# A nanobody against the helix and strand face of a UPF0033 domain

An isoleucine sits at the centre of the site considered here, on a strand that runs beside a helix rich in charged residues. It offers a binding partner both a hydrophobic side chain and a stretch of backbone available for hydrogen bonding. The target is a UPF0033 domain-containing protein from Thermosynechococcus, possibly represented by just one domain, and the binder is a nanobody of 125 residues. All structures and binding outcomes described here come from computation, not measurement.

Target sequence: METLDLRGTPCPLNFVRTKLRLQQLPPQQPLEVWLDAGEPIEQVPDSLRMAGYEVLRIEPRQDYFALQVQRPA

Starting nanobody sequence: QVQLVESGGGSVQAGGSLRLSCAASGKISRNFIVGWFRQAPGKEREGVAALRVGSGSTYYADSVKGRFTVSLDNAKNTVYLQMNSLKPEDTALYYCAARYEILTINLYPEDFDYWGQGTQVTVSA

Computed backbone of the complex, before any changes:
Amino acid sequence: METLDLRGTPCPLNFVRTKLRLQQLPPQQPLEVWLDAGEPIEQVPDSLRMAGYEVLRIEPRQDYFALQVQRPA
Amino acid sequence: QVQLVESGGGSVQAGGSLRLSCAASGKISRNFIVGWFRQAPGKEREGVAALRVGSGSTYYADSVKGRFTVSLDNAKNTVYLQMNSLKPEDTALYYCAARYEILTINLYPEDFDYWGQGTQVTVSA
């Protein structure tokens, strides 16, 4: 699974970078994105859902969150 | 981190109703799934119902479909379990639990990370 590290990247740039990377992947190929707590994890998953992407899971890690997301079929 | 506190348990006769509350000390994230679980004496903890906070989608165990309803009050940071047409077999310690989003909801206790302490529901014949 491809990983994109966006810790330290503020909203909305973290959302934009996630979308750009997803556009380079085939449909239904998951991308794991690393996001900070706070605004990034609270807003980016919702923004991706609104843009039509599929949020597969969110996993808390020690000091960040791993978001798994993909383009729909 | 979130802390969960259940309330609303009590004793009721069969056919009666109760509403359980699960209040969160922190903000309930739109990325949470909140579940209700129960454990009867001598039995394993089992899933009852769940709600995706962000979408409002709900999921129910077959044994409670049509009788129990889960709902969310965002303003009060509280999830409710409305239990109607209660039966003696619904007697259990009821737990509220939370986890972050996953595409397919399974009502397995091991899949939930944050737990309340439980509230007792007793249904007499």

Residues are numbered sequentially along each chain, not by an antibody scheme. In the starting model, CDR1 faces the target's helix: Arg30 forms a salt bridge with target Asp46, and Asn31 lies against target Pro45 and the central isoleucine, Ile58. CDR3 follows the strand, where the backbones of Glu101 and Leu103 hydrogen-bond to those of target Ile58 and Leu56, and Ile102 rests on target Arg57. Each step modifies the best design so far and is judged against it.

## CDR1 at the helix

The first step makes the substitution N31Q in CDR1, and computed binding goes up sharply. Asn31 hydrogen-bonds to the backbone of target Ile41. Gln31 bonds instead to the backbone of target Glu42 and adds hydrogen bonds to Asp46 and Arg49, while still lying against Pro45 and Ile58. The extra methylene probably brings the amide, which can both donate and accept hydrogen bonds, within reach of these oppositely charged helix residues. Gln31 is carried forward.

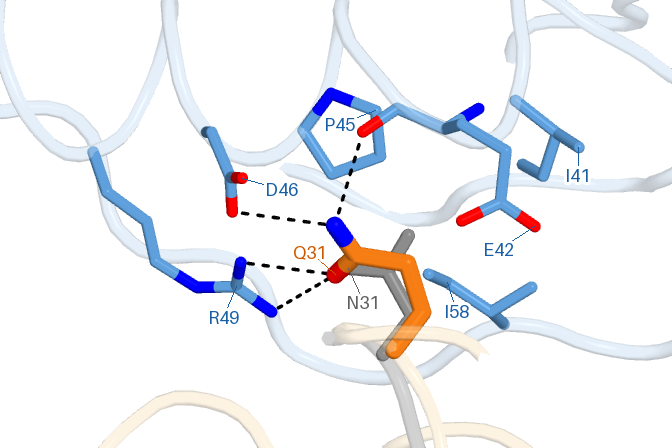
N31Q, with the old side chain in gray, the new one in orange, and target Ile41, Glu42, Pro45, Asp46, Arg49 and Ile58 in blue. Here and below, any dashes link polar atoms that lie close in one sampled model; the text goes by what most predictions agree on, which may be fewer bonds.

## CDR3 along the strand

In step 2, E101A in CDR3 is expected to hurt. Alanine keeps the backbone hydrogen bond to target Ile58 but loses the glutamate's packing against that residue. The binder's Arg52 also now lies close to target Arg49, a pairing of like charges. A plausible reading is that the acid helps to offset the positive charge in this region. Glu101 stays.

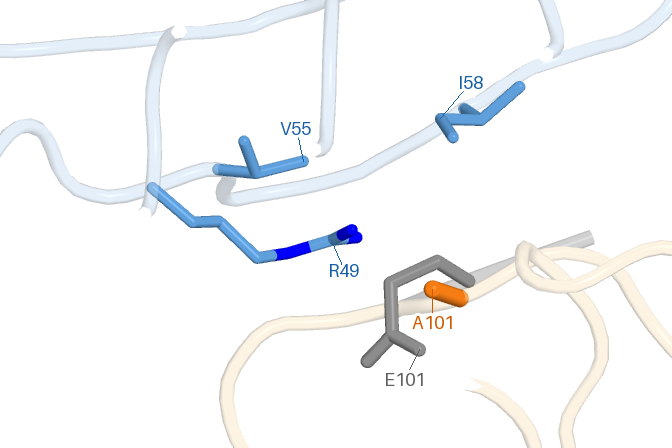
E101A, shown with target Arg49, Val55 and Ile58.

Step 3 tries E101Q, and computed binding goes down. Glutamine preserves both the backbone bond and the packing at target Ile58, and even adds a hydrogen bond to the backbone of target Val55. Since it closely matches glutamate in size, the missing negative charge is the likeliest cause, and the substitution is dropped.

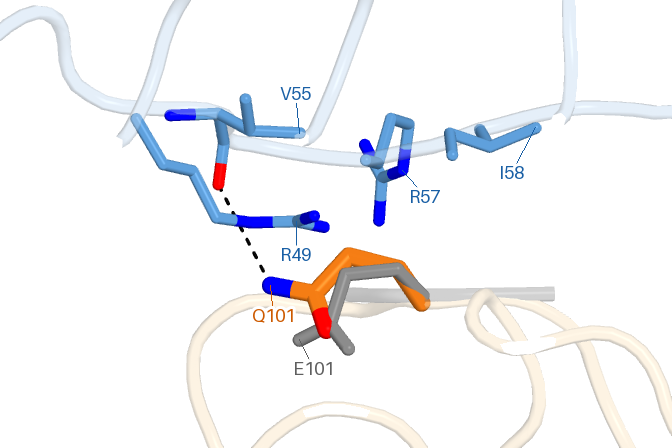
E101Q, shown with target Arg49, Val55, Arg57 and Ile58.

At the adjacent position, Y100H is expected to hurt in step 4. Tyr100 covers a hydrophobic patch formed by target Ile58, Pro60 and Phe65. Histidine touches the same residues, although the binder's Glu101 no longer packs against Ile58. The smaller, more polar ring probably covers the patch less well, and tyrosine is retained.

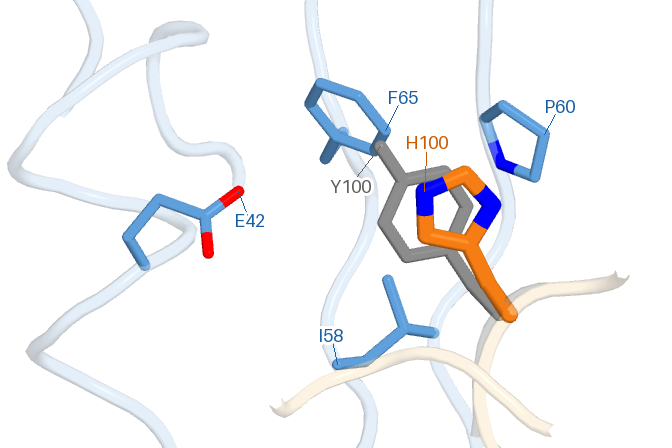
Y100H, shown with target Glu42, Ile58, Pro60 and Phe65.

With Y114F in step 5, computed binding is essentially unchanged. Tyr114, at the end of CDR3, only grazes target Pro60, and phenylalanine makes no persistent contact with the target. The hydroxyl appears to matter little at this peripheral position, and the design keeps Tyr114.

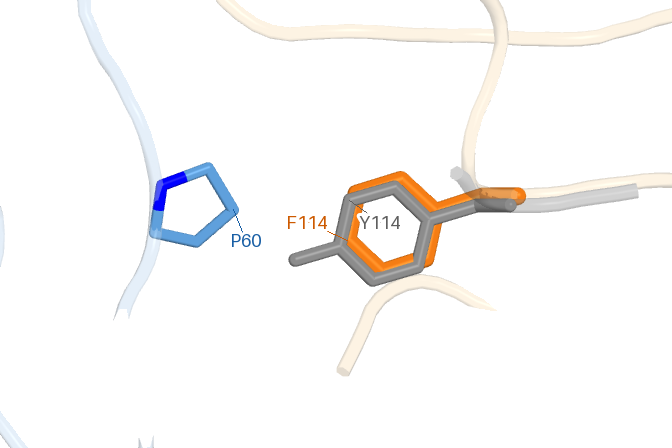
Y114F, shown with target Pro60.

## The charged face of the helix

Step 6 introduces R30F in CDR1, and computed binding goes down steeply. Arg30 forms a salt bridge with target Asp46, whereas the phenylalanine variant cannot be placed on the target with confidence. An aromatic ring has neither the charge nor the hydrogen-bond donors to complement a carboxylate, which may account for the loss. Arg30 remains.

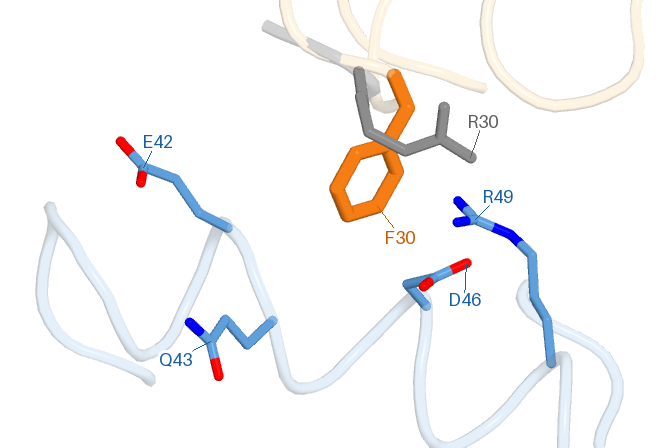
R30F, shown with target Glu42, Gln43, Asp46 and Arg49.

In step 7, E101D is expected to help. Aspartate gives up the packing against target Ile58, keeps the backbone hydrogen bond to it, and forms a salt bridge with target Arg49 that the longer glutamate does not make. Together with the alanine and glutamine variants, this suggests that negative charge matters more here than hydrophobic contact, and that the shorter side chain positions it better. Asp101 joins Gln31 in the best design so far.

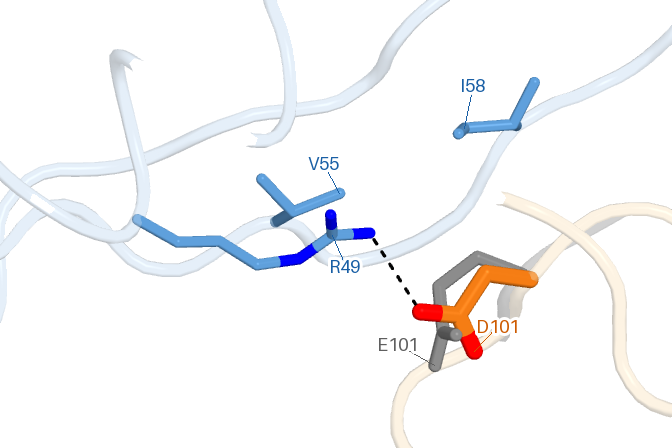
E101D, shown with target Arg49, Val55 and Ile58.

Computed binding goes down markedly with S29I, the CDR1 substitution of step 8. In the best design so far, the binder's Ser29 hydrogen-bonds to target Glu42, while isoleucine makes no lasting contact with the target. Replacing a small hydrogen-bond donor with a branched hydrocarbon presumably deprives the acid of a partner. Serine is kept.

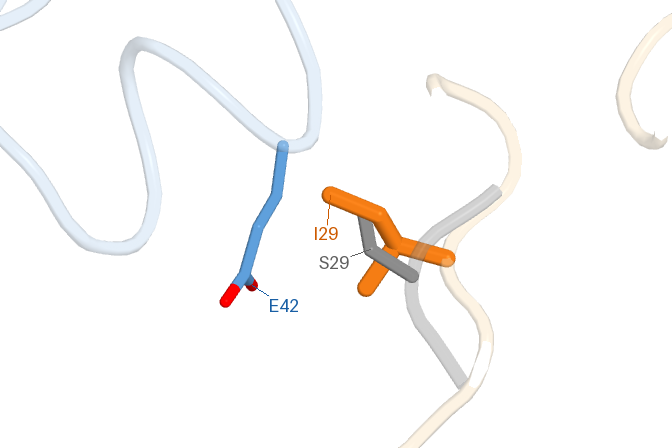
S29I, shown with target Glu42.

## The hydrophobic patch and the CDR1 contacts

Step 9 makes Y100S, which is expected to hurt severely. The tyrosine's packing on target Ile58, Pro60 and Phe65 gives way to a model with no reliable binding arrangement. Serine is probably too small and polar to cover the patch. This fits the milder loss with histidine, which still supplies a ring, and Tyr100 stays in place.

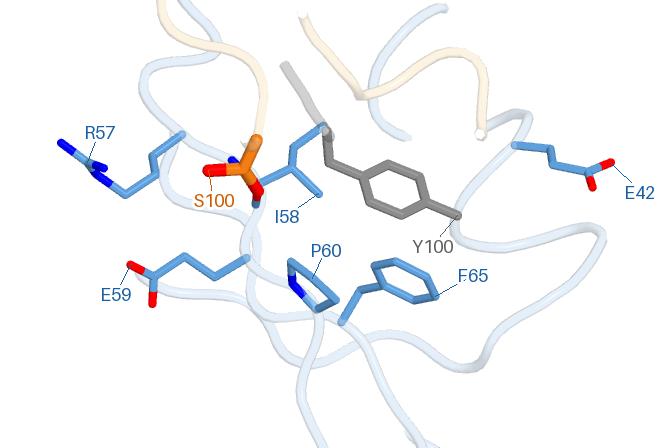
Y100S, shown with target Glu42, Arg57, Ile58, Glu59, Pro60 and Phe65.

For R30S in step 10, computed binding goes down by a wide margin. Serine cannot reproduce the salt bridge to target Asp46, and the position of the nanobody becomes uncertain. A large hydrophobic residue and a small polar one thus fare alike, pointing to the arginine's charge and reach as the useful properties. The substitution is discarded.

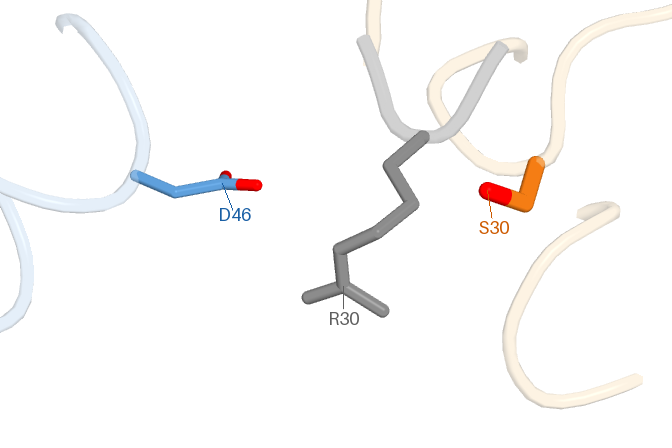
R30S, shown with target Asp46.

Step 11 combines S29Y with Y100D, and the pair is expected to hurt greatly. The first replaces the small hydrogen-bond partner of target Glu42 with a bulky ring, and the second puts a charge where tyrosine covers the hydrophobic patch. No trustworthy complex emerges. Either substitution could be responsible, and neither is carried forward.

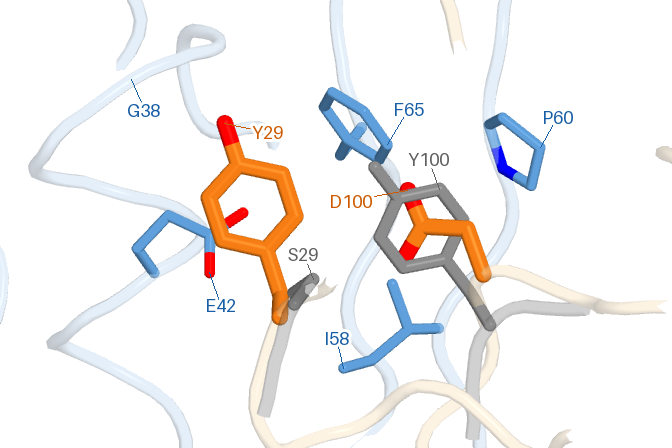
S29Y and Y100D laid onto the earlier design's pose, with target Gly38, Glu42, Ile58, Pro60 and Phe65.

When Q31W and Y100V are made together in step 12, computed binding goes down drastically, and the binding geometry is left unresolved. Tryptophan lacks the amide through which Gln31 bonds to target Glu42, Asp46 and Arg49. Valine is hydrophobic but offers much less surface than tyrosine to target Ile58, Pro60 and Phe65. Their separate effects cannot be distinguished, and both are set aside.

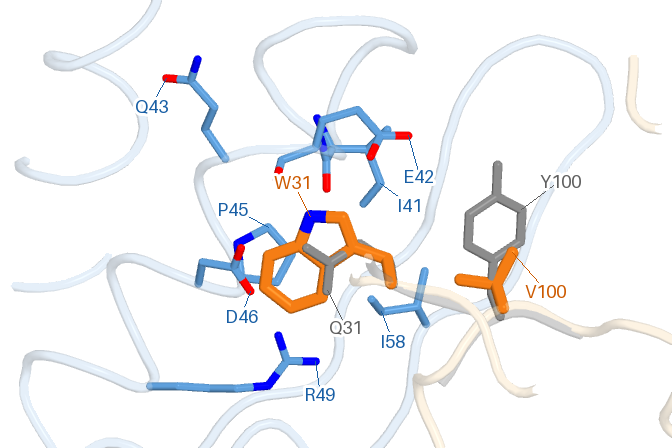
Q31W and Y100V laid onto the earlier design's pose, with target Ile41, Glu42, Pro45, Asp46, Arg49 and Ile58.

S29D, made alone in step 13, is expected to hurt badly. Where serine hydrogen-bonds to target Glu42, aspartate would bring one carboxylate near another, and the model settles on no dependable placement. Taken with isoleucine, the result suggests that polarity alone is insufficient and that the position needs a hydrogen-bond donor. Ser29 is retained.

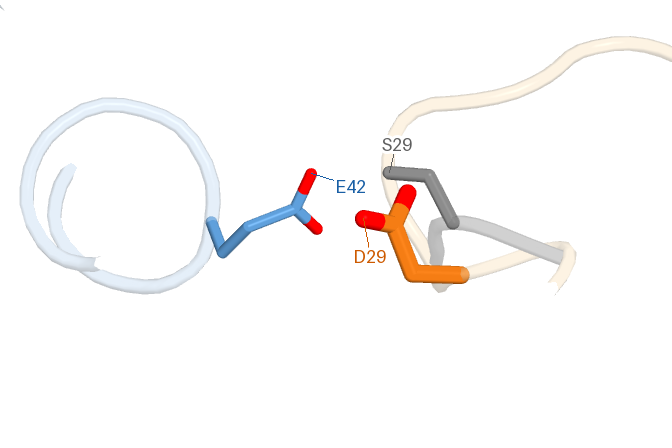
S29D laid onto the earlier design's pose, with target Glu42.

## The rim and core of the interface

Step 14 makes R99V in CDR3, and computed binding goes down sharply, with no convincing orientation for the nanobody. Arg99 lies near target Arg57, so removing its charge might seem to relieve a repulsion. The contacts do not explain the result. The arginine may support the conformation of the loop, although that is conjecture, and it stays in the design.

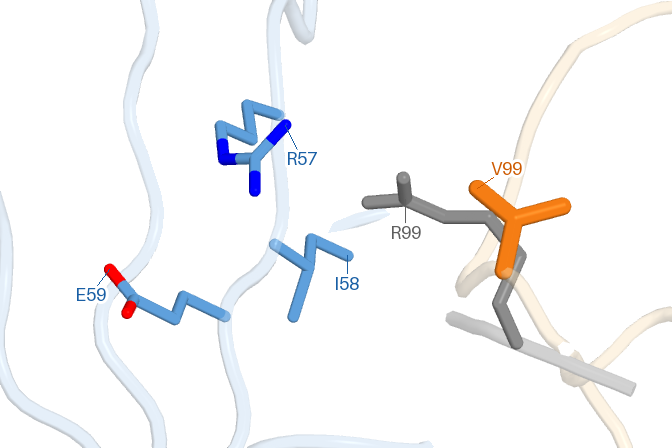
R99V, shown with target Arg57, Ile58 and Glu59.

In step 15, G54W in CDR2 and D111E in CDR3 are together expected to help. Gly54 has no stable contact with the target, whereas Trp54 packs against target Arg49. An indole ring suits an arginine, offering a broad surface to both its aliphatic stem and its positive head. Position 111 makes no sustained target contact as either acid. The new packing is therefore the more visible explanation, but neither substitution is tested alone, so the gain belongs to the pair. Both are carried forward.

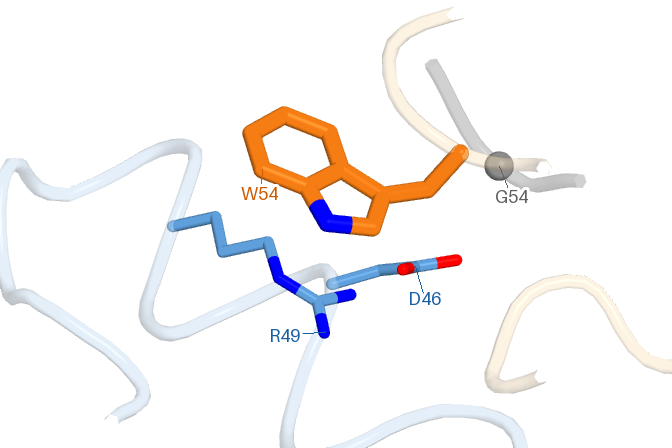
G54W, shown with target Asp46 and Arg49.

Step 16 pairs S29I with Y100F, and computed binding goes down heavily. Isoleucine removes the hydroxyl that bonds to target Glu42, while phenylalanine keeps a ring for the hydrophobic patch but lacks the tyrosine's hydroxyl. The variant has no well-defined position on the target. Because S29I alone causes a large predicted loss in step 8, the result says little about phenylalanine at position 100. Neither substitution is adopted.

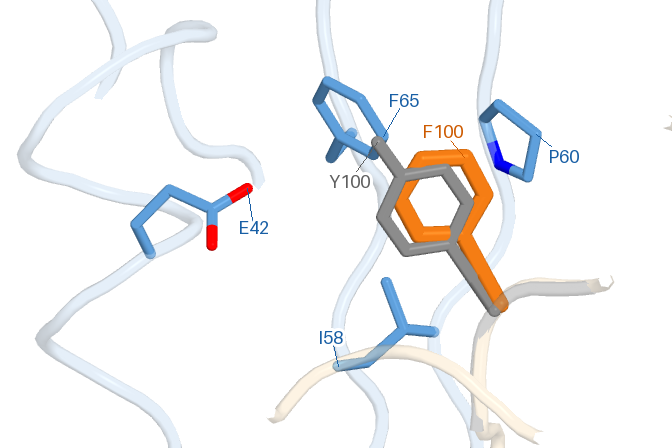
Y100F laid onto the earlier design's pose, with target Glu42, Ile58, Pro60 and Phe65.

## What the target asks of a binder

The best design overall is that of step 15, carrying N31Q, G54W, E101D and D111E. Its interface is modelled with confidence, and its computed binding is far above that of the starting nanobody.

Final sequence: QVQLVESGGGSVQAGGSLRLSCAASGKISRQFIVGWFRQAPGKEREGVAALRVWSGSTYYADSVKGRFTVSLDNAKNTVYLQMNSLKPEDTALYYCAARYDILTINLYPEEFDYWGQGTQVTVSA

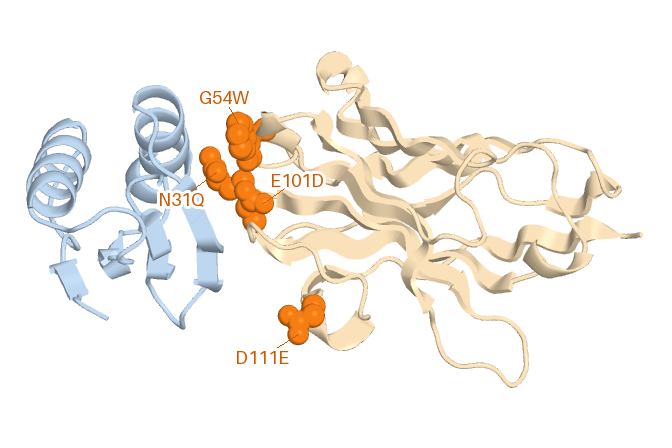
The whole final complex, with the target in pale blue, the binder in pale orange and the side chains that differ from the start as orange spheres.

Along the helix, the predictions favor precisely placed polar groups: a small hydrogen-bond donor at binder position 29 for target Glu42, an arginine at 30 for Asp46, and a glutamine at 31, long enough to link the Glu42 backbone with Asp46 and Arg49. Target Arg49 is best served by a short acid at 101, and it also accommodates a tryptophan at 54, a substitution favored only as tested, alongside Glu111.

Along the strand, the favored design has a large aromatic residue at 100, with tyrosine the best of those tried, over target Ile58, Pro60 and Phe65. It also preserves the backbone hydrogen bonds from positions 101 and 103 to target Ile58 and Leu56, and the packing of Ile102 on target Arg57. The predictions argue against a hydrophobic or acidic residue at 29, loss of the charge at 30 or 101, and a smaller, more polar side chain at 100. They also caution against replacing Arg99 merely because it sits near a like charge.